# A nanobody against a helical face of a MarR-family regulator

The site on this alphaproteobacterial MarR-family transcriptional regulator is largely helical, with acidic side chains set among leucines, prolines and valines. A binder must cover the nonpolar surface without stranding the charges beside it.

Target: MSEPPVDTLQFPAHLIRRLHQISVALFADHMARNDIDLTPVQFAAIEAVAHEPGVDQATIAARIAYDRATLGKVIDRLEAKALIQRDVSTTDRRARVVTLTDSGHSLLRRALPIVEELQADILTGLTPAEQVQMTSLLTKATQVGDRLRRAPHRAPAAPLKDD

Starting nanobody: EVQLVESGGGLVQAGGFLRLSCELRGSTFKGVYVAWFRQAPGKEREFVAGMYIYAFYAEFVKGRFTISRDNAKSTVYLQMSSLKPEDTAIYFCARRDYLGDMKNAEFYQYWGRGTQVTVSS

The two are predicted to dock like this:
């Protein structure tokens, strides 16, 4: 006998919010257990910088889907932690580029495998094949959804607390 | 169309070395995770080494194998040294576009045909 919920709690928006809450909680738990001081958005920022060294903050914000003001505060904090540094662009002296310090690379090298294992923990009720399929579908949905908003550099008004 | 082409396998005596190559064709190196897996007769595929921003190794091969990449040639290498008979297997190059458990073969979407490594005692 099946008795599915009839209210909006089964809507995708609610399920996405619940998965996001699980993701944030597991991230914090895994970082704390490994003595790593990073939030999810701080991790995303240092990973983006490591992937493309020398990019500006606007490019990082677009890459990780955060608004520029929120990312600016994140970059300031990462700089204060000596995990990143800003330099003058060699091709545009009015531009500032962002790179990881040796400490930033060291921290990311420790964090990256932990975050990759964490993805399976977030989706623990799914088989590996289902996790790959879900990730593919989420990638498709977010890419199409971003284009439908018709504002390629304007991130949604995301909470500052890096939800 | 993405293709992965392995080469460099062969027969070698214990204590010897080999260099495996994996050429990625049909796409750029940008943003992809490439790994080597191996499969001995009667066993499941197991993770050997992988590379994205940094190199990661299975515990049993750390220190003996080195993974590297040459972006100009779109090629990933596995330098194998101090080879043991237990290393005898078919070695596969694999590519993953989405994050997931790096050691689980089921998260990899593209596979080469494999290259045989045989280590004699």
């Amino acid at each position: 006998m099946s008795e599915p919920p009839v209210d909006t709690l089964q809507f995708p928006a609610h399920l996405i919010r619940r998965l996001h809450q699980i993701s944030v909680a597991l991230f914090a738990d895994h970082m704390a257990r490994n003595d790593i001081d990073l939030t999810p958005v701080q991790f995303a920022a240092i990973e983006a910088v490591a992937h493309e060294p020398g990019v500006d903050q606007a490019t990082i914000a677009a890459r990780i889907a955060y608004d520029r003001a929120t990312l600016g505060k994140v970059i300031d904090r990462l700089e204060a932690k000596a995990l990143i540094q800003r330099d003058v662009s060699t091709t545009d002296r009015r531009a500032r580029v962002v790179t990881l310090t040796d400490s930033g690379h060291s921290l990311l090298r420790r964090a990256l495998p932990i975050v990759e294992e964490l993805q399976a923990d977030i989706l623990t009720g799914l088989t590996p094949a289902e996790q790959v399929q879900m990730t593919s579908l989420l990638t498709k949905a977010t890419q199409v959804g971003d284009r439908l908003r018709r504002a390629p550099h304007r991130a949604p008004a995301a909470p500052l607390k890096d939800d | 169309e993405v293709q992965l082409v392995e080469s460099g396998g062969g027969l070698v005596q214990a204590g010897g070395f080999l260099r495996l190559s994996c050429e990625l064709r049909g796409s750029t190196f940008k943003g992809v995770y490439v790994a080597w897996f191996r499969q001995a007769p009667g066993k499941e595929r197991e993770f050997v080494a992988g590379m994205y921003i940094y190199a990661f190794y299975a515990e049993f091969v750390k220190g003996r194998f080195t993974i590297s990449r040459d972006n100009a040639k779109s090629t990933v290498y596995l330098q194998m040294s101090s080879l043991k008979p237990e290393d005898t297997a078919i070695y596969f190059c694999a590519r993953r576009d989405y994050l997931g458990d790096m050691k689980n073969a089921e998260f990899y979407q593209y596979w080469g045909r494999g290259t045989q490594v045989t280590v004699s005692s």

All structures and effects are computed, with each effect resting on a model's rating of the predicted interface. Numbering is sequential along each chain, not by an antibody scheme. Substituted residues always belong to the nanobody, and the residues they contact belong to the target. Each mutant is built on, and compared with, the current lead.

## CDR3 and its neighbouring loops

Mutant 1 combines G31N, Y98F and M102R. In the starting design, Gly31 grazes target His51, Tyr98 rests on Thr135 and Ser136, and Met102 lies against Pro113. With these substitutions, predicted binding goes up, and the mutant becomes the lead. Asn31 hydrogen-bonds to His51, Phe98 only brushes Gln119, and Arg102 keeps Pro113 while forming a salt bridge with Glu116. The new polar pairings plausibly help, although neither is tested alone.

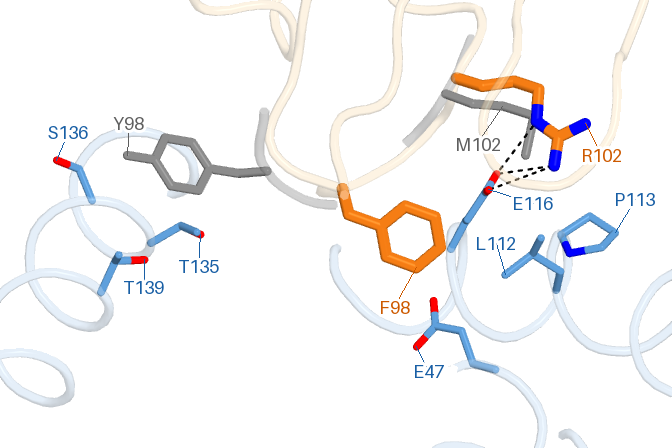
Y98F and M102R near target Pro113, Glu116, Thr135 and Ser136, with old side chains gray, new ones orange and target residues blue. The close-ups each come from a single predicted structure, whose polar contacts are dashed; the description keeps to bonds found in a majority of the models.

Mutant 2 carries Y54V and F98I. Tyr54 hydrogen-bonds to target His105 and covers Leu108 and Arg109, while Phe98 has little contact. The modelled interaction is severely undermined, and no reliable pose emerges. Valine lacks both the reach and the hydroxyl of tyrosine, a likely cause, though Ile98 may contribute.

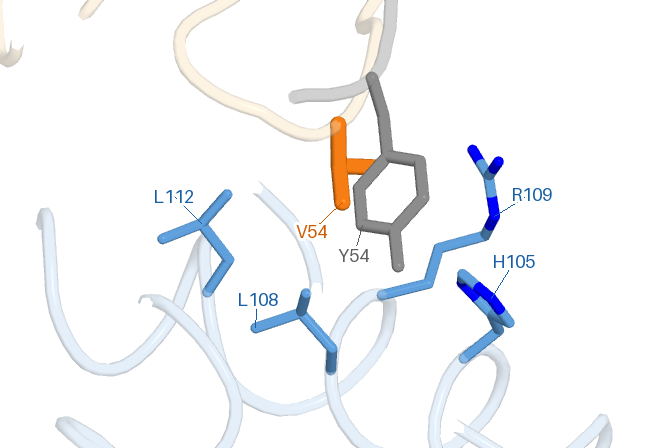
Y54V beside target His105, Leu108, Arg109 and Leu112.

Mutant 3 introduces K30S, Y33R and L99F. Lys30 pairs with target Glu52 but sits near the like-charged Arg63, Tyr33 grazes Glu116, and Leu99 meets Gln119 and Gln131. This mutant is predicted to bind on par with the lead, which is retained. Ser30 gives up the salt bridge, Arg33 makes one with Glu47, and Phe99 lies on Glu116 and Gln119. Gains and losses may cancel.

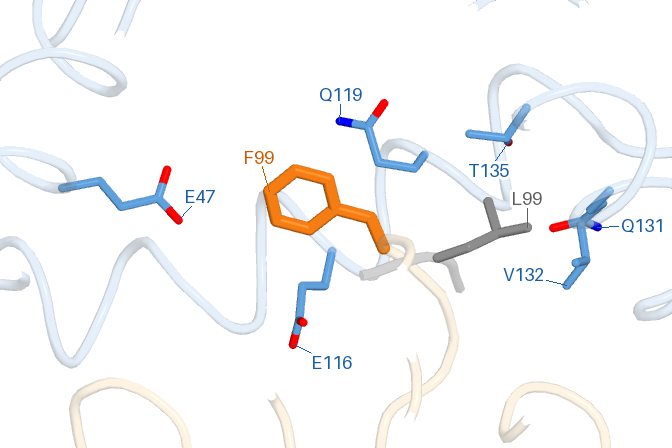
L99F near target Glu116, Gln119 and Gln131.

Mutant 4 makes G100F and D101R. Gly100 skims target Glu116 and Gln119, and Asp101 has no stable partner. The computed result is improved binding, and both substitutions are carried forward. Phe100 spreads over Gln119, Ala120, Leu123, Gln131 and Thr135, while Arg101 forms salt bridges with Glu117 and Asp121. The ring probably fills surface that glycine leaves bare, and the charge reversal suits the acidic helix.

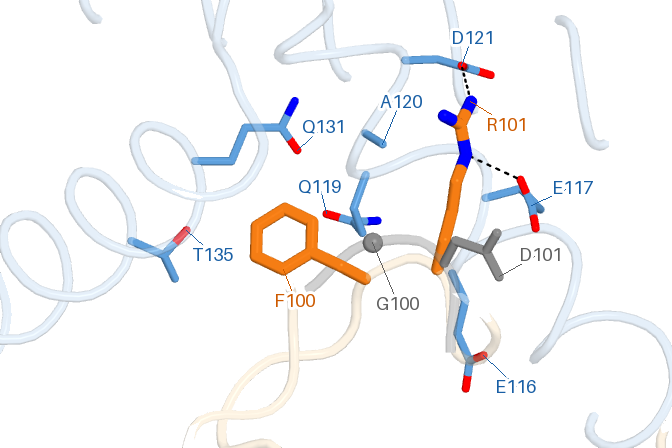
G100F and D101R among target Glu117, Gln119, Ala120, Asp121, Gln131 and Thr135.

Mutant 5 pairs K30G with L99W. Lys30 holds its salt bridge to target Glu52, and Leu99 now lightly contacts Glu47, Glu116 and Gln119. The mutant is expected to lose much affinity and is set aside. Gly30 makes a backbone hydrogen bond to His51, and Trp99 reaches Leu112, Val115 and Gln119. Since mutant 3 tolerates losing the lysine, the bulky indole or a more flexible CDR1 may be responsible, despite the added contacts.

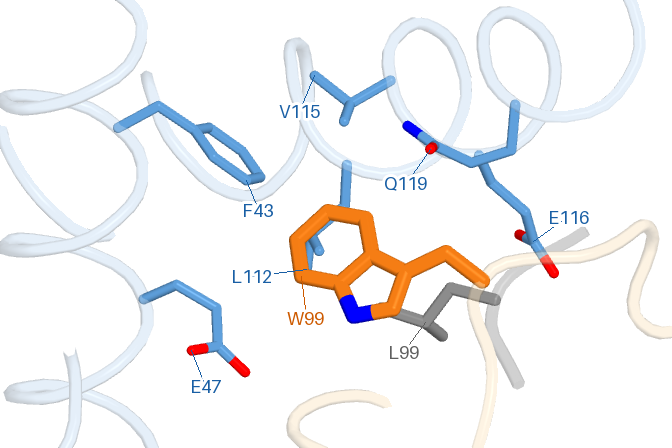
L99W near target Leu112, Val115, Glu116 and Gln119.

## The edges of the site and the central helix

Mutant 6 contains K30H, A55E and F107Y. Lys30 pairs with target Glu52, Ala55 has no steady contact, and Phe107 sits on Pro128, Gln131 and Val132. Predicted binding goes up, making this the current lead. His30 barely reaches His51 and Glu52, and Glu55 grazes Arg109. Tyr107 stays on Pro128 and Gln131 and hydrogen-bonds to the latter. That hydroxyl is an attractive explanation, but its effect is not isolated.

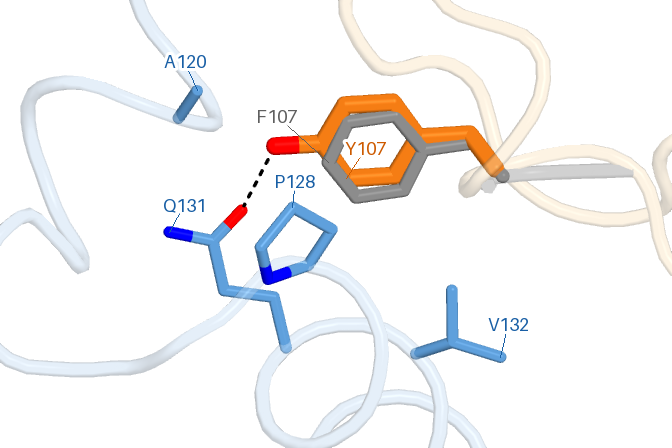
F107Y beside target Pro128, Gln131 and Val132.

Mutant 7 restores starting residues through F100G, R101D and R102M. Phe100 covers the patch around target Ala120, and the arginines engage Glu116, Glu117 and Asp121. The modelled interaction is greatly weakened, so the lead stands. Gly100 leaves the patch mostly bare, Asp101 sits close to the like-charged Glu117, and Met102 retains only Pro113. This supports the importance of the segment as a whole.

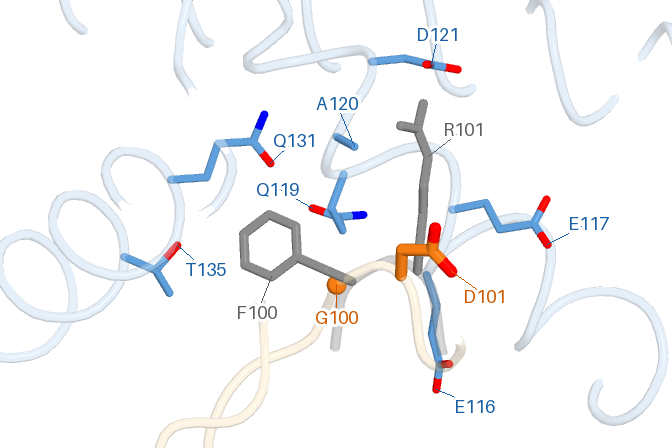
F100G and R101D near target Glu116, Glu117, Ala120 and Asp121.

## CDR2 and the aromatic contacts of CDR3

Mutant 8 combines I53P, Y54L and F100H. Ile53 touches target Ala50, Tyr54 bonds to the side chain and backbone of His105, and Phe100 spans Gln119 to Thr135. It is predicted to bind far more loosely than the lead. Pro53 gains contacts, but Leu54 loses His105, and His100 leaves Leu123 and Thr135 while hydrogen-bonding to Gln131. The nanobody's Asn31 and Tyr52 also lose hydrogen bonds, suggesting that the disturbance spreads.

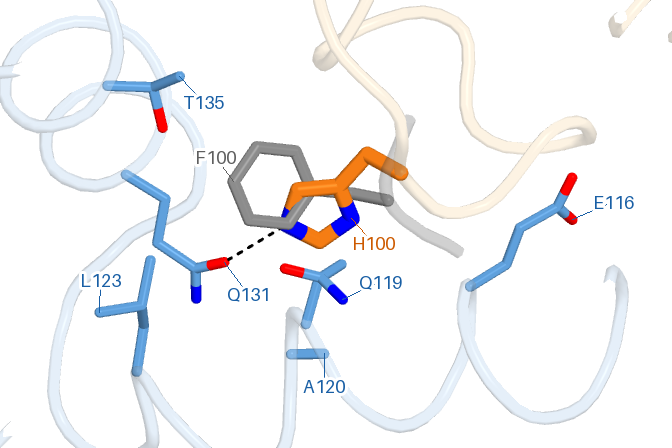
F100H near target Gln119, Ala120, Leu123, Gln131 and Thr135.

Mutant 9 carries Y54R, R101H and E106D. Tyr54 lies across target His105, Leu108, Arg109 and Leu112, Arg101 bridges Glu117 and Asp121, and Glu106 rests on Pro128. The computed result is much poorer binding, without a dependable pose. Arginine at 54 would plausibly be repelled by target Arg109, and a mostly neutral histidine would poorly replace the charge at 101.

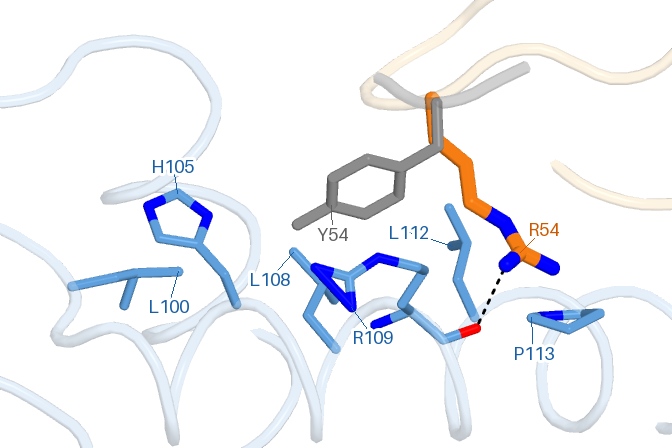
Y54R near target His105, Leu108, Arg109 and Leu112.

Mutant 10 introduces Y33R and Y107K. Tyr33 skims target Glu116, while Tyr107 contacts Pro128 and bonds to Gln131. The mutant is expected to lose substantial affinity. Arg33 again pairs with Glu47, but Lys107 barely reaches Pro128, and the nanobody's Phe100 slips off Gln119 and Leu123. Because mutant 3 accommodates Arg33, loss of the ring at 107 is the likelier cause.

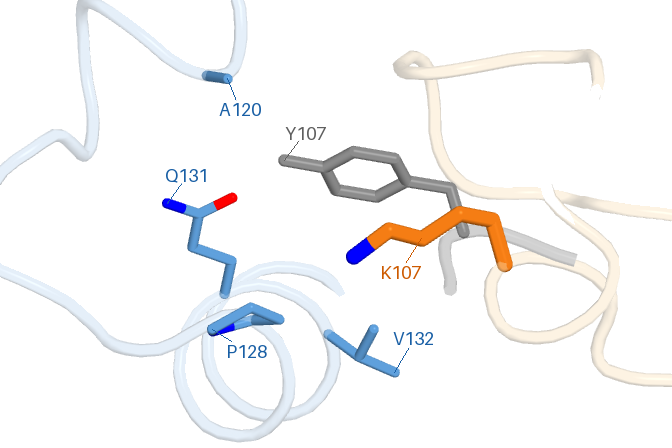
Y107K beside target Pro128, Gln131 and Val132.

Mutant 11 makes F100L, R102H and Y107L. The two rings share target Gln131, and Arg102 pairs with Glu116. Predicted binding falls steeply, and the complex cannot be placed with confidence. Smaller nonpolar surfaces and a weakened charge pairing could each contribute.

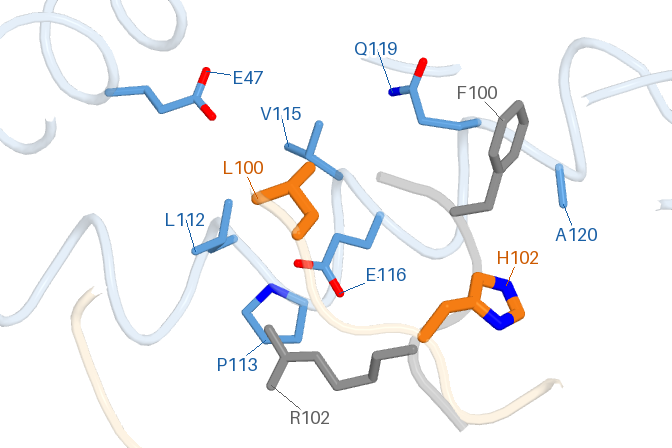
F100L and R102H, laid onto the lead's pose, near target Pro113, Glu116, Gln119 and Ala120.

Mutant 12 contains Y54W, L99W and F100L. Tyr54 bonds to target His105, Leu99 lightly meets Glu47, Glu116 and Gln119, and Phe100 covers Ala120 and Leu123. The modelled interaction is badly undermined, again with no trustworthy pose. Aromatic character at 54 may not suffice, but both accompanying substitutions also occur in other weakened mutants. None of mutants 8 to 12 is carried forward.

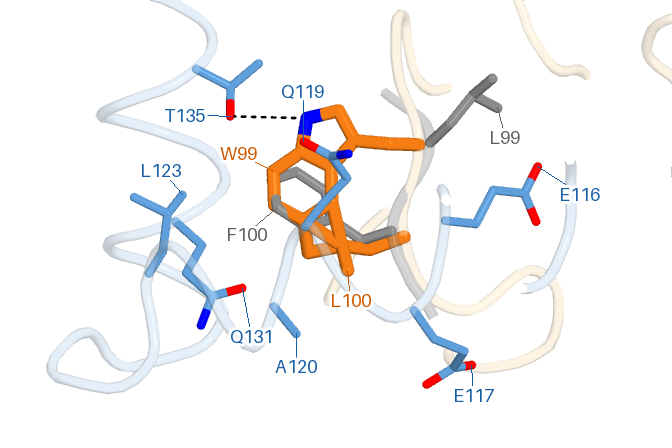
F100L and L99W near target Glu116, Gln119, Ala120 and Leu123.

## Peripheral positions and the CDR3 loop

Mutant 13 combines Y33P, F56Y and A105S. Tyr33 grazes target Glu116, and Phe56 and Ala105 have no consistent partners. It is predicted to bind more tightly and becomes the lead. None of the new side chains steadily contacts the target, and the nanobody's Asn31 loses a hydrogen bond to His51. The contacts do not explain the gain, though altered loop shape might.

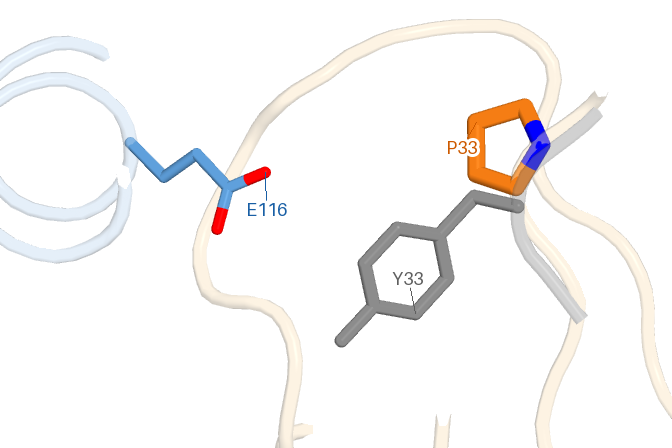
Y33P near target Glu116.

Mutant 14 carries L99F, F100G and S105P. Leu99 skims the target around Glu116, Phe100 covers the Ala120 patch, and Ser105 has no steady contact. The computed result is poorer binding, and the lead is kept. Phe99 meets Glu116, Gly100 only brushes the helix, and Pro105 finds no partner. A ring at 99 apparently cannot replace one at 100, although proline may also distort the loop.

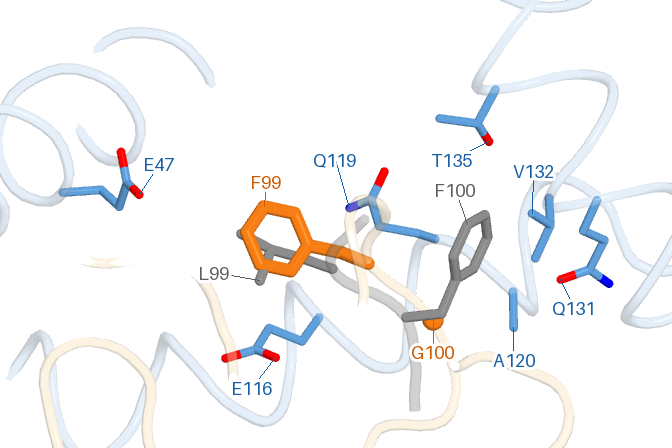
F100G and L99F near target Glu116, Gln119, Ala120 and Thr135.

Mutant 15 introduces Y52Q, F98Q and F100R. Tyr52 hydrogen-bonds to target Glu47 and contacts His51 and Leu112, Phe98 now lies on Val132, Thr135 and Ser136, and Phe100 occupies its usual patch. The mutant is expected to lose much affinity and yields no reliable pose. Replacing these rings with flexible polar chains probably removes too much packing, so it is not adopted.

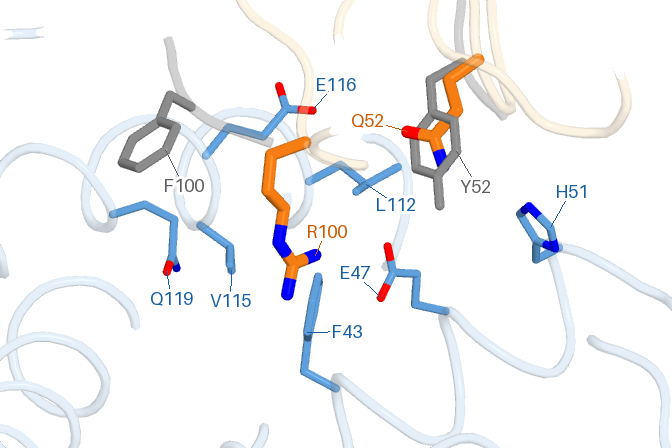
F100R and Y52Q, laid onto the lead's pose, near target Glu47, His51, Leu112 and Gln119.

## The assembled interface

Mutant 13 is the best design overall, with a confidently modelled interface and far better predicted binding than the start. It carries K30H, G31N, Y33P, A55E, F56Y, Y98F, G100F, D101R, M102R, A105S and F107Y.

Final nanobody: EVQLVESGGGLVQAGGFLRLSCELRGSTFHNVPVAWFRQAPGKEREFVAGMYIYEYYAEFVKGRFTISRDNAKSTVYLQMSSLKPEDTAIYFCARRDFLFRRKNSEYYQYWGRGTQVTVSS

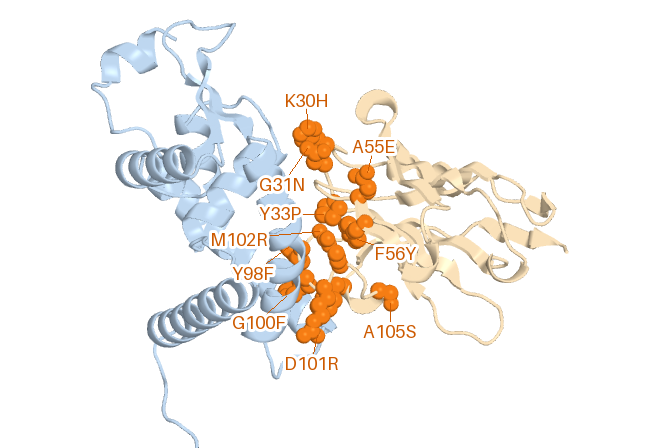
The final complex, with the target pale blue, the nanobody pale orange and side chains that differ from the start as orange spheres.

The predictions favor aromatic packing combined with positive charge facing the acidic helix. In CDR2, they favor Tyr52 at target Glu47 and Tyr54 at His105, where ring and hydroxyl can both serve. In CDR3, they favor Phe98 by target Val132, Phe100 over Ala120 and Leu123, and Tyr107 at Pro128 and Gln131. Arginines at nanobody positions 96, 101 and 102 complement target Glu116, Glu117 and Asp121.

The predictions disfavor designs that replace Tyr54 or Phe100, remove the ring at 107, or place tryptophan at 99 or aspartate at 101. Because every mutant combines substitutions, these preferences are firmer for groups of residues than for any single position.